Editing a helical minibinder against endoribonuclease YbeY

The target, YbeY from Pseudomonadota: MRASPESTPERLVIQRVHDGPEVPADELFSRWVDVALADLDDVGLVLRVVGEDEGRELNRQWRDRDHATNVLSFPADLPPGTPWRFLGDIVLCAPVIAREAEAQGKPLLWHWAHLVIHGILHLLGFDHMTPDQAGEMESREVELLRTLDISDPYISIDD

The starting binder, 81 residues long: SIEEEFRRRIEELTDRYFKIKRERGSEEEAEEVFNALLDALEDLVRNSSRFDDVDVFGKFAAELLILLGAAYALIEEIRRR

The predicted pose of the binder on its target:
């Protein structure tokens, strides 16, 4: 059985608490999620788009340091092998993401795609606490982004 | 419309779920959200004939099932504290 990523959004709940021209359409979120989860069946997640106020509140409550509030991942702690598995939540702060894309000179949608995939890899158990973990996670991100025709976000491009 | 009614209801329940996570709410609060999600799913099925578009009905059913899984996982997380 085959299903088009655009025709099967059954694994994703999208909640747009913040909406605006900088926020991608739902079908783009679905495509990026489907790319990241192509090898998994019977999983689900919630994706929440927030503004600056909630993003600041979440960062203050859940982080003991000032990090960018662009994406926060909340993995669900369910036993492996559960027949249907809720992976967790991803919270994306749209205004922060837009400012970062502008500051870095990258296309806005490329930055969104990267952060969605980054958040999903955290839900799947990837981490970047050590250089080896960071390298593995970044390599996976680059691989997934390539399938979307998006350039490696970790390469610094000089003139 | 019935579609807007359920969309708003799902959005509200999703907000309650996140509020519990954000504010480290109680098991009782998480169970209330779980039960409200079950009620929404039951109401959705009970009102299935009012949907002109079966794809919209199916989307809401899928979203409620995902949120039930989310609320269940939250309840289990709280129980392990």
């Amino acid at each position: 059985m085959r299903a088009s990523p655009e025709s099967t959004p059954e694994r994703l709940v999208i909640q747009r608490v913040h909406d605006g021209p900088e926020v991608p359409a739902d079908e783009l979120f679905s495509r990026w999620v489907d790319v990241a989860l192509a090898d998994l069946d019977d999983v689900g997640l919630v994706l929440r788009v927030v503004g600056e106020d909630e993003g600041r509140e979440l960062n203050r409550q859940w982080r003991d340091r000032d990090h960018a509030t662009n994406v926060l991942s909340f993995p669900a702690d369910l036993p492996p092998g559960t027949p249907w598995r809720f992976l967790g939540d991803i919270v994306l702060c749209a205004p922060v993401i837009a400012r970062e894309a502008e500051a870095q000179g990258k296309p806005l949608l490329w930055h969104w795609a990267h952060l969605v995939i980054h958040g999903i890899l955290h839900l799947l158990g990837f981490d970047h606490m050590t250089p080896d973990q960071a390298g593995e996670m970044e390599s996976r991100e680059v691989e997934l982004l390539r399938t979307l025709d998006i350039s490696d976000p970790y390469i610094s491009i000089d003139d | 419309s019935i579609e807007e009614e359920f969309r708003r209801r799902i959005e509200e329940l999703t907000d309650r779920y996140f509020k519990i996570k954000r504010e480290r709410g109680s098991e009782e609060e998480a169970e209330e959200v779980f039960n409200a999600l079950l009620d929404a799913l039951e109401d959705l099925v009970r009102n299935s004939s009012r949907f002109d578009d079966v794809d919209v009905f199916g989307k809401f059913a899928a979203e409620l099932l995902i949120l039930l899984g989310a609320a269940y996982a939250l309840i289990e997380e709280i129980r392990r504290r």

The site on the target spans strand residues such as V13, Q15, V46, R48 and D89, a helical stretch from E54 to W62, and loop residues including D77, L78, W84 and F86. The binder meets it mainly with its first and third helices. Nothing here has been tested at the bench: the structures and all effects on binding are a model's predictions. Each trial makes one edit to the current lead, which at first is the starting binder.

The first trial is G69→A. The binder's G69, in helix 3, only grazes the target's W84 and F86. The variant scores above the starting binder and becomes the current lead. Alanine rests against both aromatic rings, so its methyl group probably fills a small gap. Alanine also favors a helix more than glycine does.

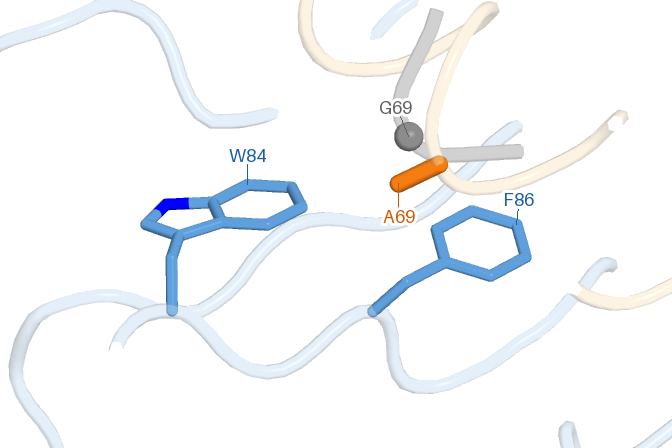
G69→A beside the target's W84 and F86, with the old side chain in gray, the new one in orange and target residues in blue. These views use one predicted model apiece and draw its polar contacts as dashes; the discussion ignores those that don't recur across predictions.

Next comes E77→V, further along helix 3, where the glutamate makes faint contact with the target's W62. This design is far inferior by the score. Valine leaves W62 and only brushes the target's A76. A short, branched side chain may be ill suited both to reaching the tryptophan and to sitting in a helix, though so small a change in contacts does not explain so large a drop.

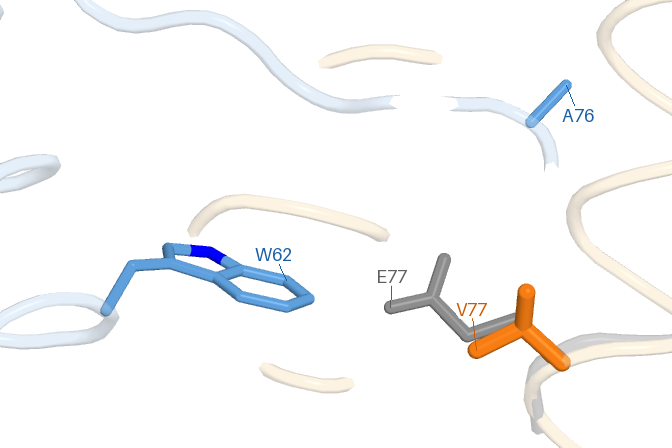
E77→V with the target's W62 and A76.

A70→L enlarges a helix 3 residue that lies against the target's F86. The result falls far below the current lead, and the model can no longer place the binder with confidence. The likely reason is that the helix runs too close to the target here to admit a leucine.

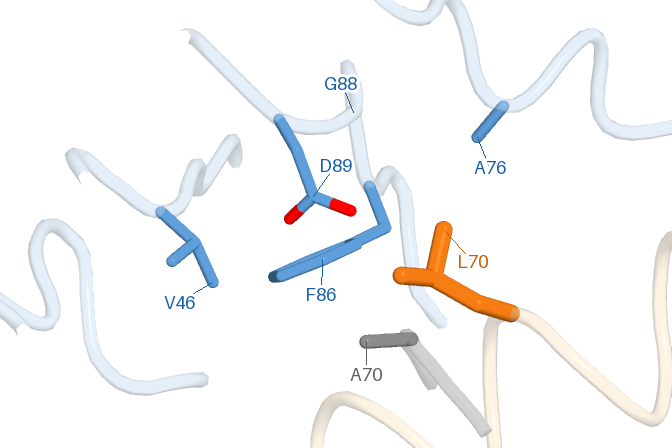
A70→L among the target's V46, A76, F86, G88 and D89.

A69→L replaces the recently added alanine, which touches the target's W84 and F86. The variant scores below the lead. Leucine still meets both rings, but the binder's I66 loses its contact with W84, suggesting that the added bulk disturbs the neighboring fit.

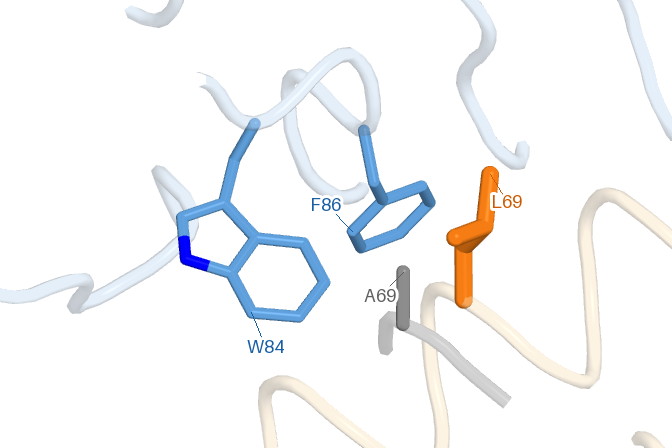
A69→L next to the target's W84 and F86.

R24→M changes a residue in the loop after helix 1, where arginine leans on the target's Q61. The two designs score about level, so arginine stays. Methionine lies against the target's W62 instead. One long side chain seems able to stand in for another here, with or without a charge.

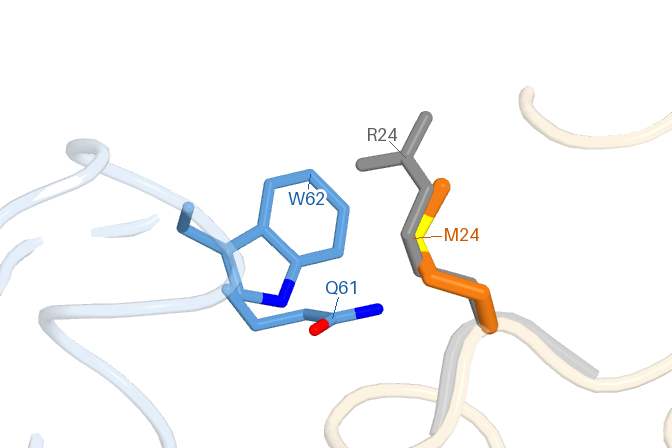
R24→M near the target's Q61 and W62.

In helix 1, F18→K replaces a ring that sits against the target's V46, R48 and D89. By the score, the variant is far inferior, and its position on the target becomes uncertain. Lysine could in principle pair with D89, but it lacks the broad nonpolar face of phenylalanine and would bring a positive charge close to R48. Either could account for the loss.

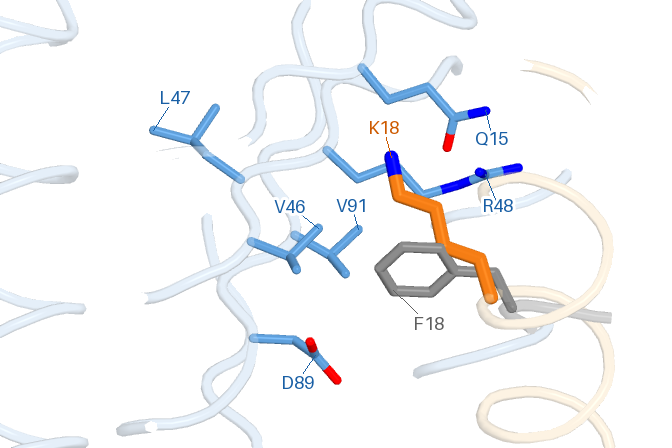
F18→K overlaid on the lead's pose, with the target's Q15, V46, R48, D89 and V91.

R24→G removes the loop side chain that touches the target's Q61. This variant scores below the lead. Glycine makes no lasting contact with the target. Taken with the methionine result, this suggests that position 24 benefits from a side chain long enough to reach the surface, although glycine may also loosen the loop.

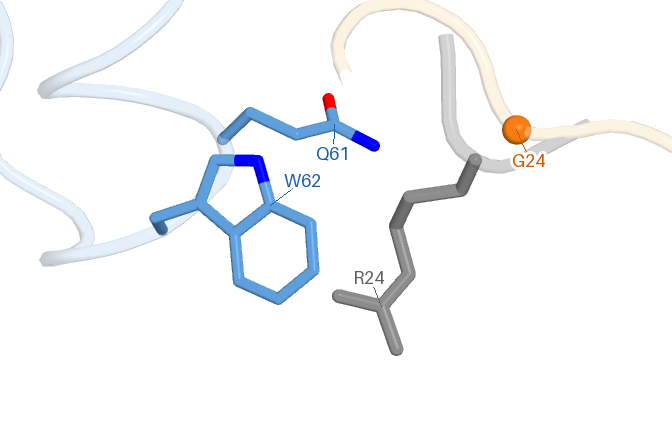
R24→G with the target's Q61 and W62.

A69→I puts a branched residue in place of the alanine facing the target's W84 and F86. It proves inferior by the score. Isoleucine touches the same two rings, so the contacts alone give no reason. With alanine ahead of glycine, leucine and isoleucine, the space appears to suit about one methyl group.

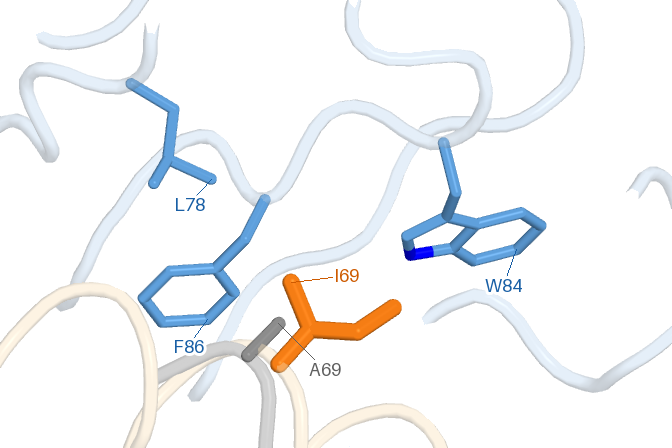
A69→I beside the target's L78, W84 and F86.

K21→D reverses a charge in helix 1. In the lead, this lysine forms a salt bridge with the target's D89, lies along W62 and F74, and makes a hydrogen bond to W62 that involves the backbone. The variant lands far below the lead, with no reliable placement on the target. Aspartate would probably repel D89, and it is too short to reproduce the lysine's contacts with the aromatic rings.

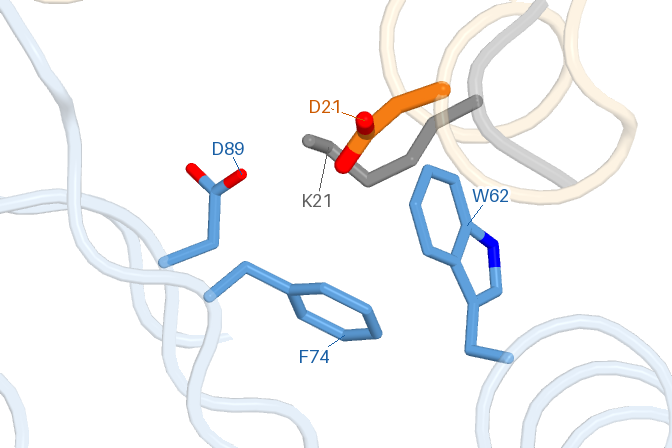
K21→D superimposed on the lead's pose, with the target's W62, F74 and D89.

E11→K also reverses a charge in helix 1, at a residue linked to the target's Q15 by a backbone hydrogen bond. The score is essentially unchanged, and the edit is not kept. The bond survives, and elsewhere the binder's R80 gains a hydrogen bond to the backbone of the target's D77. A contact made through the backbone plausibly cares little about side-chain charge.

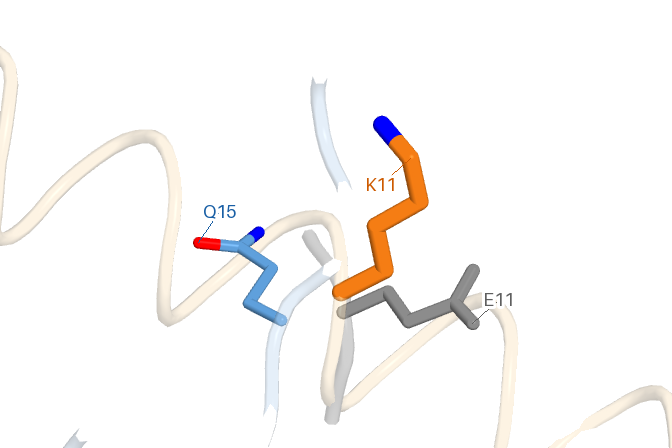
E11→K next to the target's Q15.

A73→L lengthens a helix 3 residue that touches the target's L78. The design scores below the current lead. Leucine reaches the target's F86 as well as L78, but the binder's Y72 comes away from L78 and its R24 from Q61. The larger side chain may shift the whole binder, giving up more than it gains.

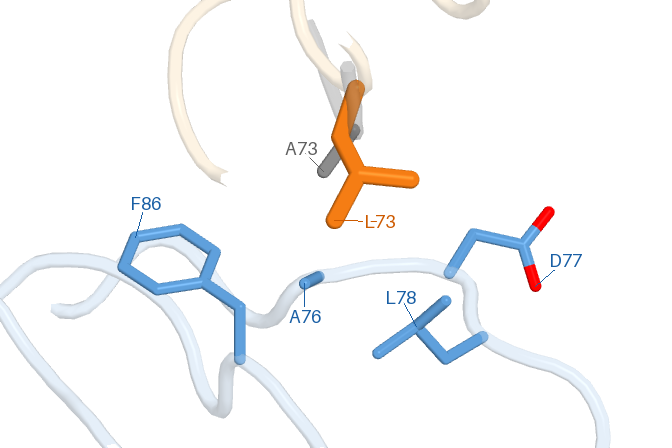
A73→L among the target's A76, D77, L78 and F86.

E77→H revisits the helix 3 glutamate that just skims the target's W62. The variant is superior by the score and becomes the current lead, carrying A69 with it. Histidine makes fuller contact with W62, and the binder's E76 now touches the target's L78. A flat ring probably suits the tryptophan better than either glutamate or valine. Simply removing the negative charge is unlikely to be the explanation, since valine does that too.

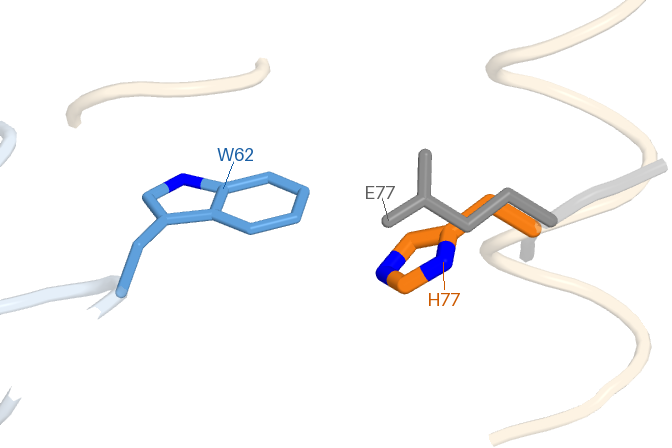
E77→H beside the target's W62.

E76→R alters the neighboring binder residue, now resting on the target's L78. It scores on a par with the lead, and glutamate is retained. Arginine hydrogen-bonds to the backbone of the target's D77 and touches P79, while the binder's A73 loses a contact it has in the lead with F86. The gains and losses seem to cancel.

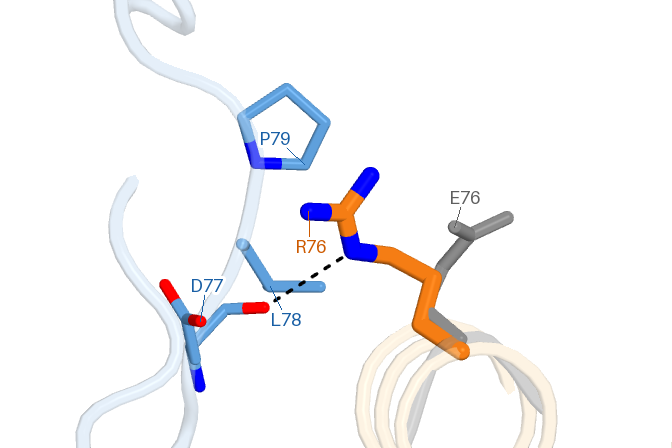
E76→R with the target's D77, L78 and P79.

L67→A trims a helix 3 leucine that meets the target's V13. The outcome is far inferior by the score. Alanine has no consistent contact with the target, and the binder's E76 slips off L78. The leucine likely provides nonpolar cover for this strand that a methyl group cannot reach far enough to supply.

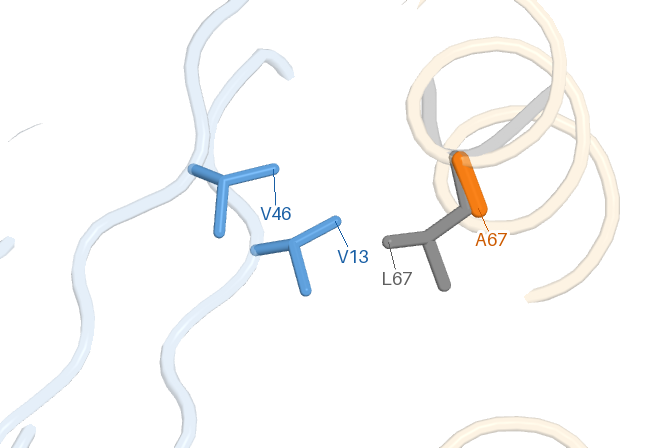
L67→A near the target's V13 and V46.

F57→V shrinks a helix 3 residue that has no regular contact with the target. The variant scores much the same as the lead and is set aside. Valine also stays clear of the target, as fits a position outside the interface.

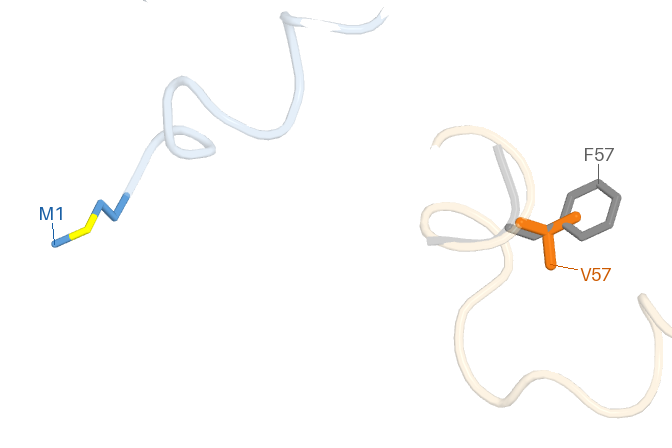
F57→V with the target's M1.

I66→L swaps one isomer for another in helix 3, where isoleucine nestles among the target's R11, L12, V13, W84 and F86. The design scores far below the lead. Leucine keeps R11, V13 and F86 but exchanges L12 and W84 for G44 and L45. Other contacts go too: the hydrogen bond from the binder's D15 to the target's Q15, and the binder's K21 and E76 against the target's F74 and L78. Shape appears to matter greatly in this pocket, with a change in branching felt across both helices.

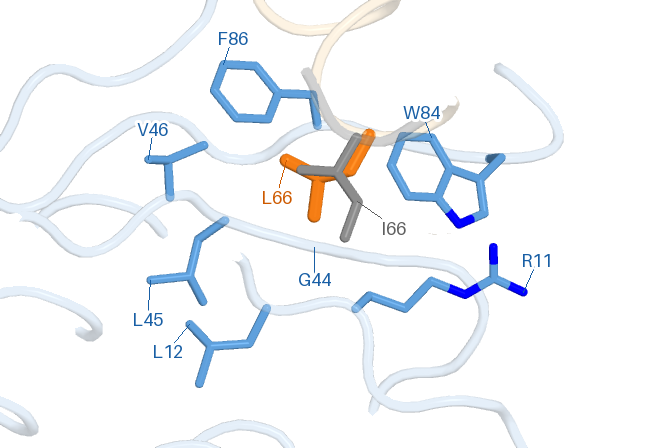
I66→L surrounded by the target's R11, L12, G44, L45, V46, W84 and F86.

A73→S adds a hydroxyl to the helix 3 alanine, which in the current lead touches the target's L78 and F86. The variant scores above the lead and takes its place, retaining A69 and H77. Serine holds both contacts, adds the target's A76 and hydrogen-bonds to the backbone of D77. The binder's I66 also gains the target's G44, while its E76 leaves L78. Serine is probably small enough to avoid the crowding suspected with leucine, while giving the loop backbone a polar partner.

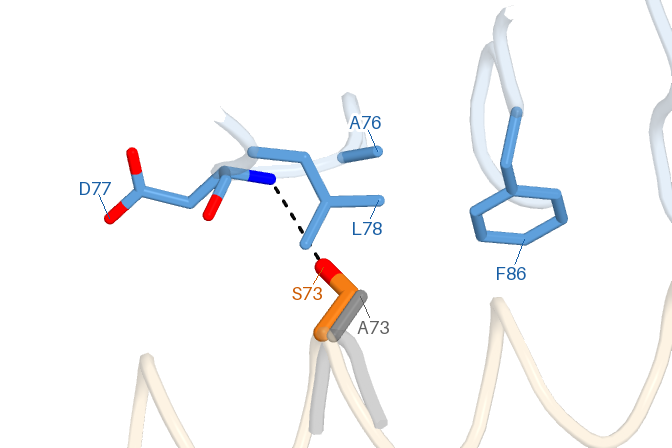
A73→S among the target's A76, D77, L78 and F86.

Y17→N replaces a helix 1 tyrosine that both lies against the target's D89 and hydrogen-bonds to it. By the score, this design is far inferior. Asparagine makes no stable contact with the target, and a new contact between the binder's K21 and the target's L58 does not compensate. Asparagine can form hydrogen bonds, but it presumably lacks the reach to make this one.

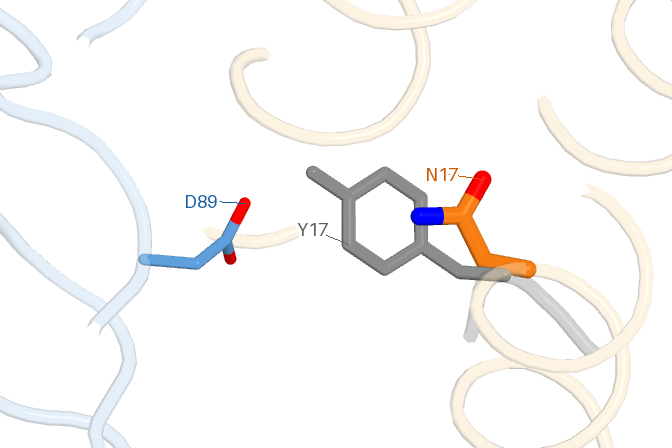
Y17→N with the target's D89.

R80→K exchanges one positive residue for another near the end of helix 3, where arginine touches the target's D77 and forms a salt bridge with it. The score hardly moves, and the lead keeps arginine. Lysine preserves both interactions, so either long, positive side chain seems to serve.

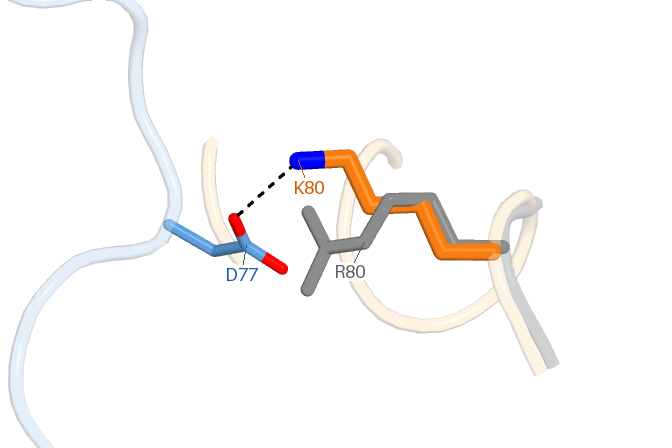
R80→K beside the target's D77.

The best design overall is the lead carrying G69→A + A73→S + E77→H. It scores far above the starting binder, and its interface is predicted with confidence.

Its sequence: SIEEEFRRRIEELTDRYFKIKRERGSEEEAEEVFNALLDALEDLVRNSSRFDDVDVFGKFAAELLILLAAAYSLIEHIRRR

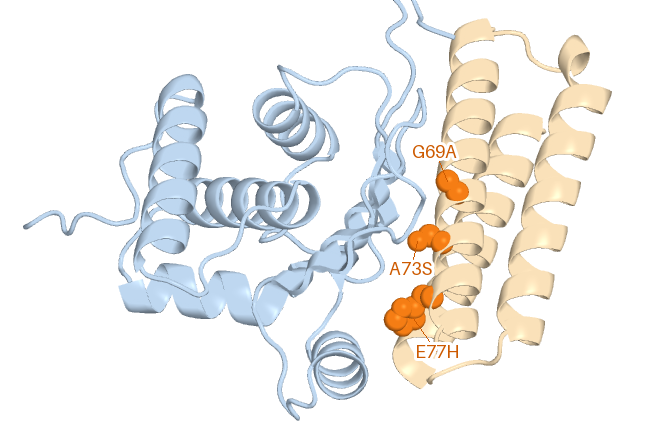
The whole final complex, with the target in pale blue, the binder in pale orange and the side chains that differ from the start as orange spheres.

On helix 1 of the binder, the predictions favor keeping three residues around the target's D89: Y17 for a long-reaching hydrogen bond, F18 for a broad ring against V46, R48 and V91, and K21 for a positive charge whose chain also lies along W62 and F74. The binder's D15 and R22 add salt bridges to the target's R48 and to E54 and E57, respectively, though no trial tests them.

On helix 3, the predictions favor a precise fit. Binder position 66 prefers isoleucine to leucine, and position 67 needs leucine's reach toward the target's V13. Positions 69 and 70 do best with alanine against the target's aromatic loop residues, position 73 with a small hydroxyl for the backbone of the target's D77, and position 77 with a histidine ring against the target's W62. There is more freedom at binder positions 11, 24, 57, 76 and 80, each of which accepts an alternative without gaining from it.

The changes to avoid, for predicted binding, are added bulk at binder positions 69, 70 and 73, shortened side chains at 17, 24 and 67, lysine in place of the ring at 18, a negative charge at 21, and valine at 77. In these models, the target rewards modest edits that match the space available and leave the existing anchors in place.